Minibinder replacements against a Nostocales type I restriction enzyme R protein N-terminal domain-containing protein

Target sequence: MSDIAILKEMIKETATVSLENDLDRRNKVILREPKPPNYYVTIRGMPDDDNVIIINPEEFKSLDTIFKGKNGECKRADFIIIADTGKKQTIICIEMKARKGGTMKDITEQLQGAKCFVAYCREIGQLFWDHPNFLKDYKWRFISIKNITQKTKTRFDPNQKSTSKLEIRQISGKFFQFNDLVHCQK

Starting binder: GKYYSSDEGLTKDEFFAKVKALYPEKLSGIETFDELFDIATDSNSNFAVYEEDGKLWVNYYPDED

This is the structural model for those sequences.
């Protein structure tokens, strides 16, 4: 059983985002910010449905029922894309900021929360699906999407700051290609 | 990631010809813009091709060392 098939057995469909048809039977996904003004971005060139899952961890119940949250450990990113395309295995954690002035501290804590969620899923799959290599050796990408309004082109922020905890890529726009998100820009 | 953007006014055929001149071995057997677009939107591909505001551009990502 593939890692993606295991994840689709594990994660409720209500916590996922479905692929849509795009050009020439390629797939796209629309990631919608749930808070007003309800911005969205489109990612084109998505893998086939059997090779990808898009998770919205906001459906994961608040951790403030157990954790004190004092250090930001209850924060979550907006979306997580986990893909196994055969040649590439990638976990892409995405924070979307429609508001100006989002701090790197806040963005980092939200993306760390996504990493924690995936780590928890990894343990669940290893222990409850008896799959010791579940999500092993996946490459991680941490992405903050800003300025979602009128830009149609992917832009990488040349002044990106990396923290010692995560290498975060800040990008702008409403339309992205999966291949640009998967690959490291050097 | 290397990239190439079209000059203003290029047709798809002209854009394709320029991209193939940059990556002749990687695009061996690819003869049209539509064929380039098809392979570049494949999630296993090292290419990403955009069309934005009538302009075309491409990123290529070599395999990691």
């Amino acid at each position: 059983m593939s890692d993606i098939a295991i994840l689709k057995e594990m994660i409720k469909e209500t916590a996922t985002v479905s692929l849509e048809n795009d050009l020439d039977r390629r797939n796209k996904v629309i990631l919608r910010e749930p808070k007003p003004p309800n911005y969205y971005v489109t990612i084109r060139g998505m893998p086939d449905d059997d090779n990808v899952i898009i998770i919205n961890p906001e459906e994961f119940k608040s951790l403030d029922t157990i954790f004190k949250g004092k250090n930001g450990e209850c924060k979550r990113a907006d979306f997580i894309i986990i893909a196994d395309t055969g040649k590439k295995q990638t976990i892409i954690c995405i924070e979307m900021k429609a508001r100006k002035g989002g701090t790197m501290k806040d963005i980092t804590e939200q993306l760390q929360g996504a990493k924690c969620f995936v780590a928890y899923c990894r343990e669940i799959g290893q222990l409850f699906w008896d799959h010791p290599n579940f999500l092993k050796d996946y490459k991680w990408r941490f992405i903050s999407i800003k300025n979602i309004t009128q830009k149609t082109k992917t832009r990488f922020d040349p002044n990106q700051k990396s923290t010692s905890k995560l290498e975060i890529r800040q990008i702008s726009g409403k339309f992205f290609q999966f291949n640009d998100l998967v690959h490291c820009q050097k | 990631g290397k990239y190439y953007s079209s000059d203003e006014g290029l047709t798809k055929d002209e854009f394709f010809a320029k991209v193939k001149a940059l990556y002749p071995e990687k695009l061996s057997g690819i003869e049209t813009f539509d064929e380039l677009f098809d392979i570049a939107t494949d999630s296993n591909s090292n290419f990403a091709v955009y069309e934005e505001d009538g302009k075309l551009w491409v990123n290529y990502y070599p395999d990691e060392d």

All structures and outcomes described here were computed, and none was measured in an experiment.

1. Asn44Tyr, Ala48His and Glu52Ser together were a large predicted loss against the starting design. Binder Asn44 had hydrogen-bonded to the target's Thr85, Ala48 had rested against target Gln177, and Glu52 had bonded to the backbone of target Lys153. The mutant could not be placed reliably. Crowding by either new ring was plausible but unproven.

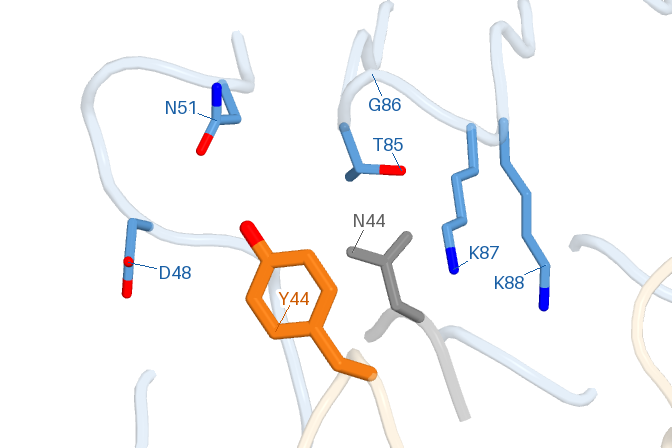
Asn44Tyr near target Thr85, Lys87 and Lys88, with the old side chain gray, the new one orange and target residues blue. Only one of the repeated predictions is pictured each time, with dashes for its possible hydrogen bonds; only those that persist from model to model count as bonds in the text.

2. Asn44Gln, Ala48Leu and Asp53Asn were also expected to hurt badly, and left no dependable binding mode. Binder Asp53 had only grazed target Thr152, so suspicion fell on the other positions. Glutamine kept the amide at 44 but lengthened its reach, while leucine added bulk beside target Gln177.

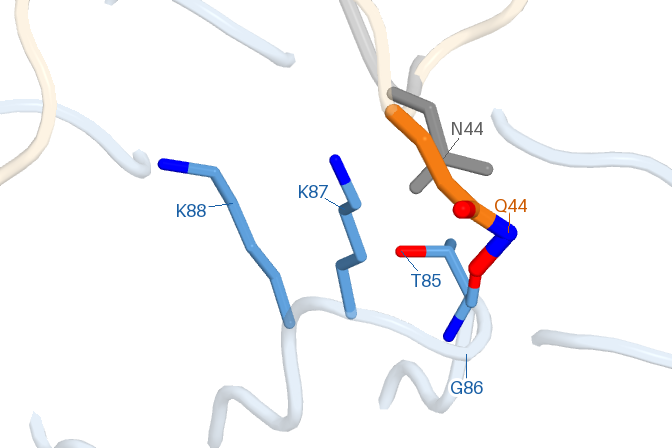
Asn44Gln beside target Thr85, Gly86, Lys87 and Lys88.

3. Glu52Gly with Glu64Leu left predicted binding about level, so the starting design remained the incumbent. Gly52 gave up the contact with target Lys153. Leu64 traded salt bridges to target Lys139 and Arg141 for packing against Lys88, Val182 and His183. Either the old contacts mattered little or the new ones compensated.

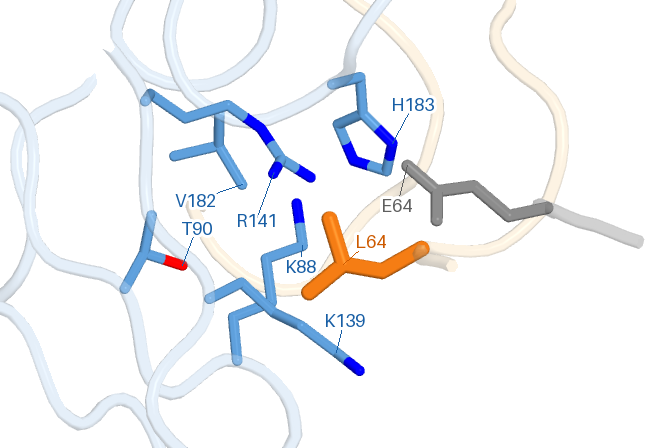
Glu64Leu among target Lys88, Lys139, Arg141, Val182 and His183, with the old binder overlaid on the new pose.

4. Asp7Lys and Phe37Tyr were predicted to improve binding, and this mutant became the incumbent. Binder position 7 made no lasting contact before or after. Phe37, in the third helix, had made none either, but the hydroxyl of tyrosine allowed a hydrogen bond to target Arg44. Binder Thr41 also gained a backbone bond to target Arg26. Tyr37 looked the likelier contributor, though it was not tested alone.

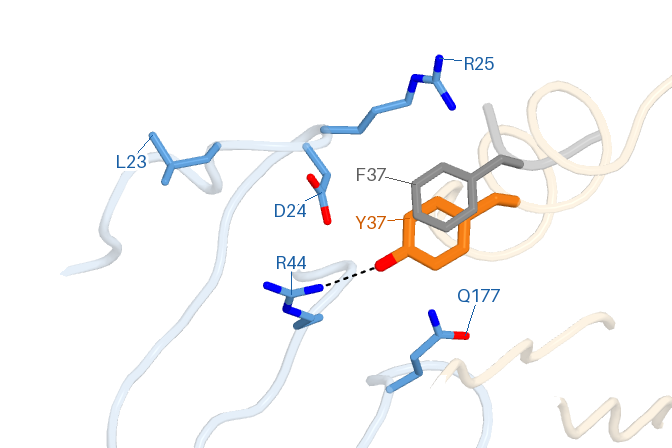
Phe37Tyr near target Asp24, Arg25 and Arg44.

5. Ser45Pro with Trp57Phe made a much poorer predicted binder. Ser45 had tied the binder's loop to target Lys88 and Asn179 through its backbone. Pro45 bonded to target His183 instead, the binder shifted, and Phe57 lay against target Arg155 where tryptophan had met Thr154. Proline lacks a backbone NH and restricts loop shape, which may have disrupted the original arrangement.

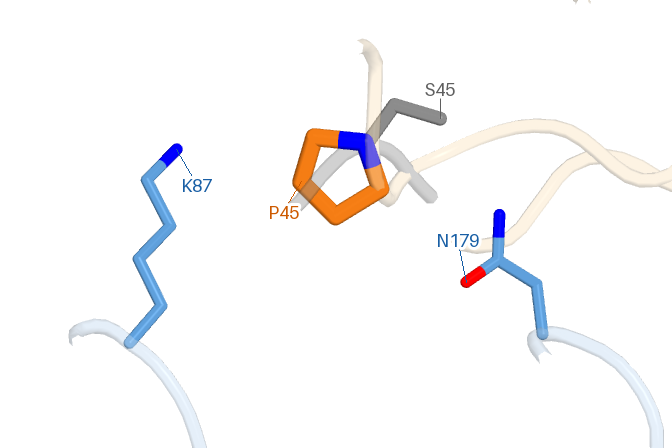
Ser45Pro near target Lys87 and Asn179.

6. Tyr61Phe and Glu64Leu produced no clear predicted change and were not kept. Phe61 lost the hydrogen bond to target Asp180 but still lay against that residue and His183, suggesting that the ring mattered more than the hydroxyl. Leu64 again gave up the salt bridges, while binder Asp65 picked one up with target Arg141.

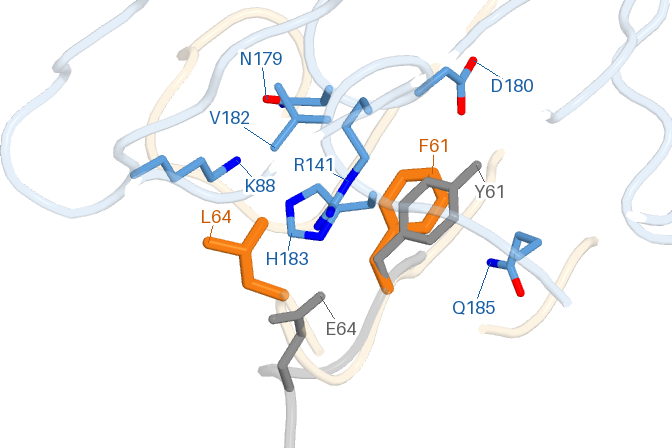
Tyr61Phe and Glu64Leu near target Arg141, Asn179, Asp180 and His183.

7. With Tyr37Phe and Asn46Lys, the design was far less likely to bind, by the model, and had no credible placement. Binder Tyr37 had bonded to target Arg44, and Asn46 to target Lys88. Since the starting design had docked with Phe37, the stronger suspect was Lys46, which probably brought like charges together.

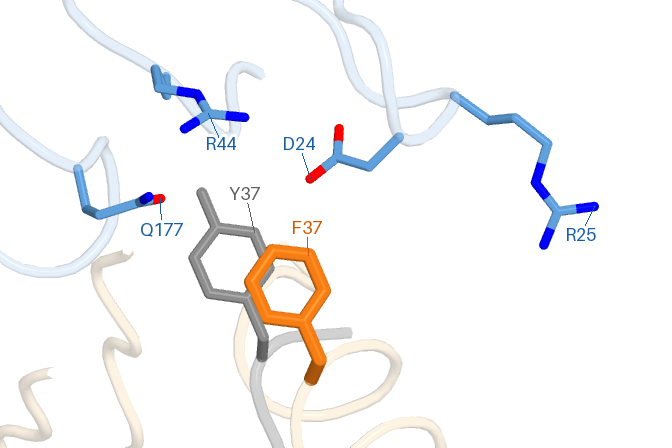
Tyr37Phe near target Asp24, Arg25 and Arg44.

8. Asn44Asp, Phe47Tyr and Glu64Asp delivered a large predicted gain, and all were carried forward. Binder Asp44 still hydrogen-bonded to target Thr85 and added a bond to the backbone of Lys87. It kept asparagine's size while placing negative charge near target Lys87 and Lys88, a plausible advantage. Tyr47 preserved the backbone bond to target Asn179, and Asp64 kept the salt bridge to target Lys139 but not Arg141. The credit could not be divided among them.

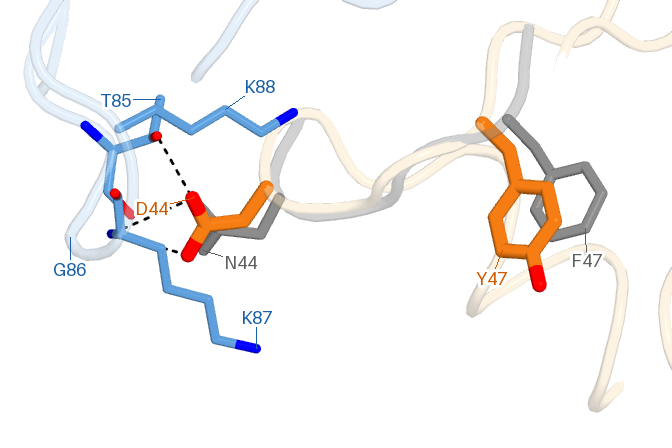
Asn44Asp and Phe47Tyr, shown with target Thr85, Gly86, Lys87 and Lys88.

9. Ser5Ala and Ala48Met were predicted to impair binding severely, with no trustworthy complex resulting. Binder Ser5 had merely brushed target Pro158, whereas Ala48, on the first strand, had nestled against target Gln177, Asn179 and Asp180. Methionine probably fitted that close, polar spot poorly.

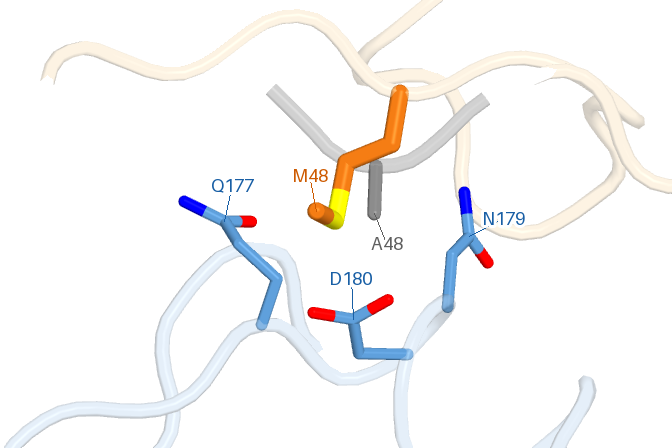
Ala48Met against target Gln177, Asn179 and Asp180.

10. Ser43Ala, Ser45Ala and Trp57Tyr were expected neither to help nor to hurt, and the incumbent stayed. Ala43 still sat against target Pro47 and Phe178, Ala45 retained the backbone bonds to target Lys88 and Asn179, and Tyr57 took over the packing on target Arg155. The serine hydroxyls appeared dispensable as long as the side chains remained small.

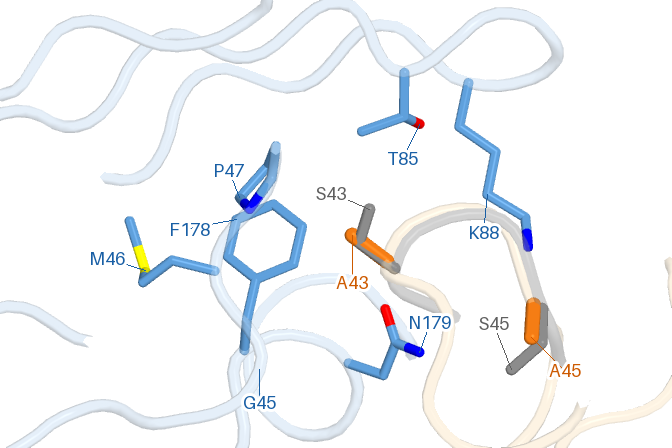
Ser43Ala and Ser45Ala near target Pro47, Lys88, Phe178 and Asn179.

11. Ser43Asp with Ala48Ser was a heavy predicted loss, and the model found no convincing fit. Binder Ser43 had lain against target Pro47 and Phe178, nonpolar neighbors ill suited to a carboxylate. Serine was only a small step up from Ala48, so the new charge seemed the likelier cause, although neither replacement was isolated.

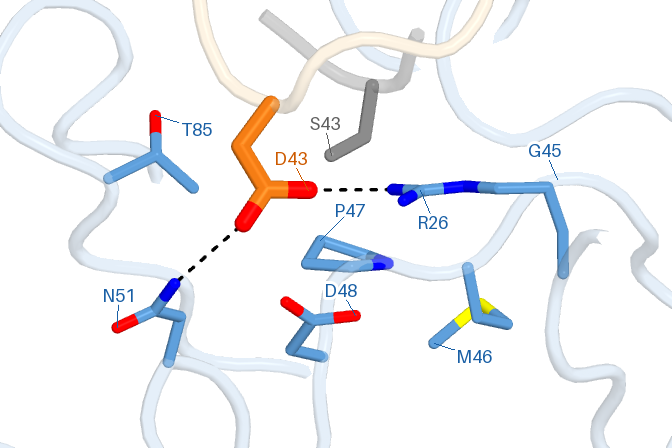
Ser43Asp near target Met46, Pro47, Asp48 and Thr85.

12. Ala17Asp and Tyr23Asp gave a better predicted binder, which became the incumbent. Neither position, in the binder's first helix and a later loop, held a persistent target contact before or after. Elsewhere, binder Asp44 and Asn46 gained hydrogen bonds to target Lys88 while Ser43 lost its own. The contacts did not explain how the replacements helped.

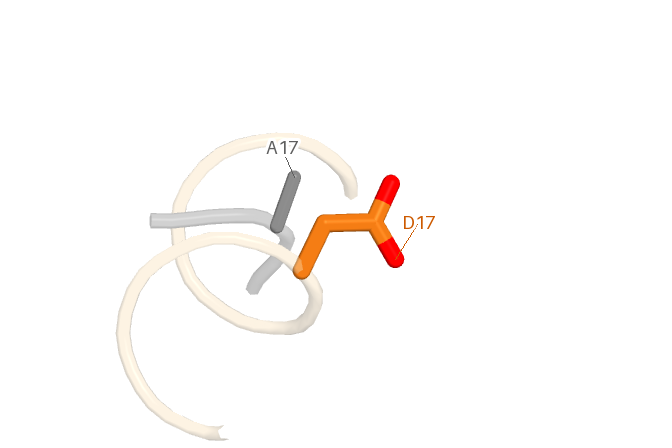
Ala17Asp, with no target residue close enough to be drawn.

13. Asn46Gln and Ala48Leu were expected to hurt considerably. Gln46 lost the hydrogen bond to target Lys88. Leu48 kept alanine's neighbors and also reached target Phe156, but binder Ser45 and Tyr50 lost backbone-mediated bonds to target Asn179 and Gln177, respectively. The larger side chain may have wedged the chains apart, so extra packing was no guarantee of a better fit.

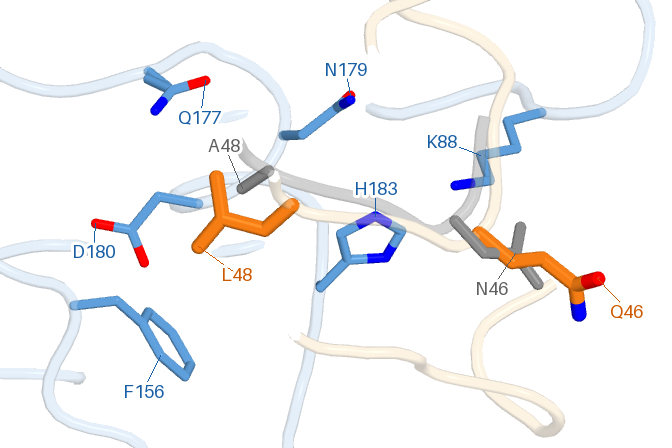
Ala48Leu and Asn46Gln among target Lys88, Phe156, Gln177, Asn179 and Asp180.

14. Ser43Asp and Asn59Leu made the design much less likely to bind, by the model. Asp43 stayed against target Pro47 and Phe178, presumably at a cost for shielding its charge from water. Leu59, on the second strand, could not reproduce asparagine's hydrogen bond to target Asp180, and binder Tyr61 lost its packing there too. Either replacement could have been responsible.

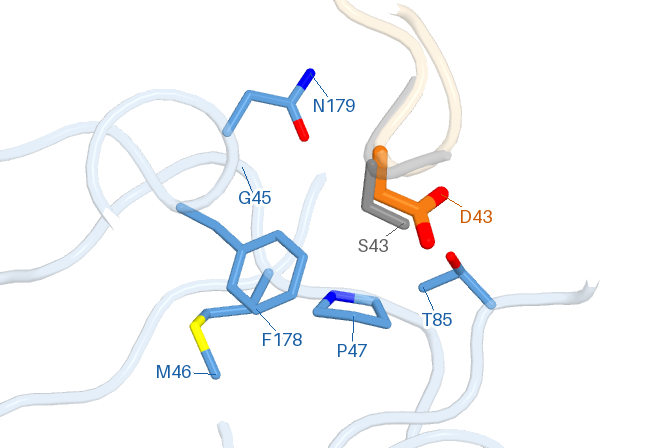
Ser43Asp beside target Pro47, Phe178 and Asn179.

15. Asp42Phe with Ala48Tyr was predicted to impair binding sharply, and its position on the target was uncertain. Binder Asp42 had formed a salt bridge with target Arg26, which phenylalanine could not supply. Tyrosine put a large ring where alanine had fitted closely against target Gln177, Asn179 and Asp180.

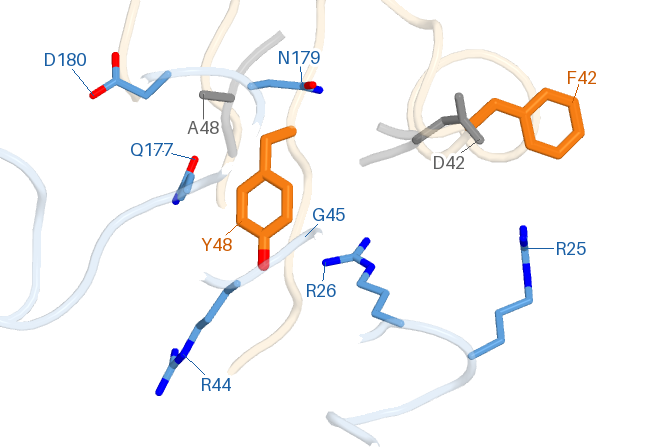
Ala48Tyr and Asp42Phe near target Arg26, Gln177, Asn179 and Asp180.

16. Asp42Ser, Ser45Tyr and Asp65Tyr amounted to a large predicted loss. Ser42 kept the backbone bond to target Asn179 but lost the salt bridge to Arg26. Tyr45 no longer bonded to target Lys88, and binder Asp44 let go of target Thr85. New contacts from Tyr65 to target Cys184 and Gln185 apparently could not offset the disturbed loop.

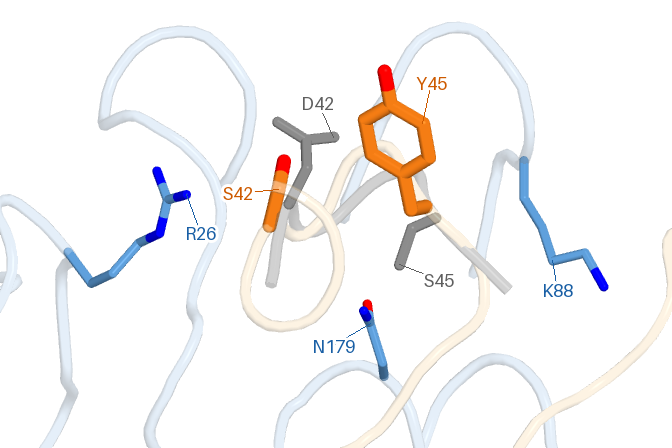
Ser45Tyr and Asp42Ser near target Arg26, Lys88 and Asn179.

The best design was mutant 12, a far better predicted binder than the start, with a confidently modelled interface. It carried Asp7Lys, Ala17Asp, Tyr23Asp, Phe37Tyr, Asn44Asp, Phe47Tyr and Glu64Asp.

Final binder: GKYYSSKEGLTKDEFFDKVKALDPEKLSGIETFDELYDIATDSDSNYAVYEEDGKLWVNYYPDDD

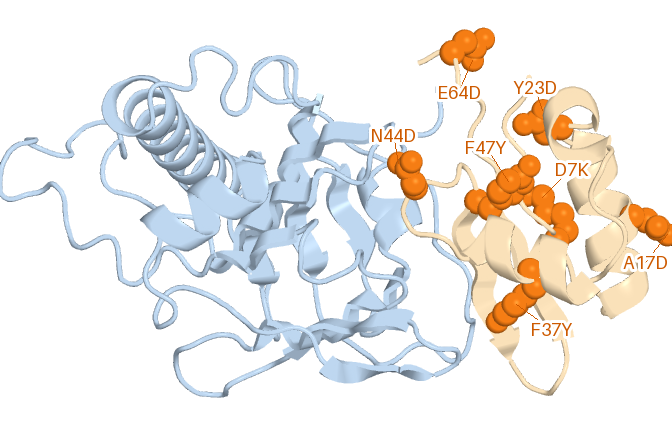
The final complex, with the target pale blue, the binder pale orange and side chains differing from the start as orange spheres.

The predictions favored a binder whose loop and first strand, roughly positions 42 to 50, lay close enough for backbone hydrogen bonds to target Lys88, Gln177 and Asn179. Around them, binder Asp38 and Asp42 paired with target Arg26, Asp44 sat by target Thr85 and Lys87, and Asn46 bonded to target Lys88. Binder Tyr50, Asn59 and Tyr61 offered hydrogen bonds to target Asp180, although phenylalanine was tolerated at 61. Tyr37 and Tyr47 arrived with predicted gains, and binder positions 52 and 64 appeared forgiving.

Small side chains suited the close approach: serine or alanine at binder positions 43 and 45, and alanine at 48, where every alternative, even serine, came with a large predicted loss. The predictions also argued against aspartate at 43, longer residues at 44, proline or tyrosine at 45, lysine or glutamine at 46, leucine at 59, and removing the charge at 42. Because replacements always came in groups, these preferences were inferences about individual positions.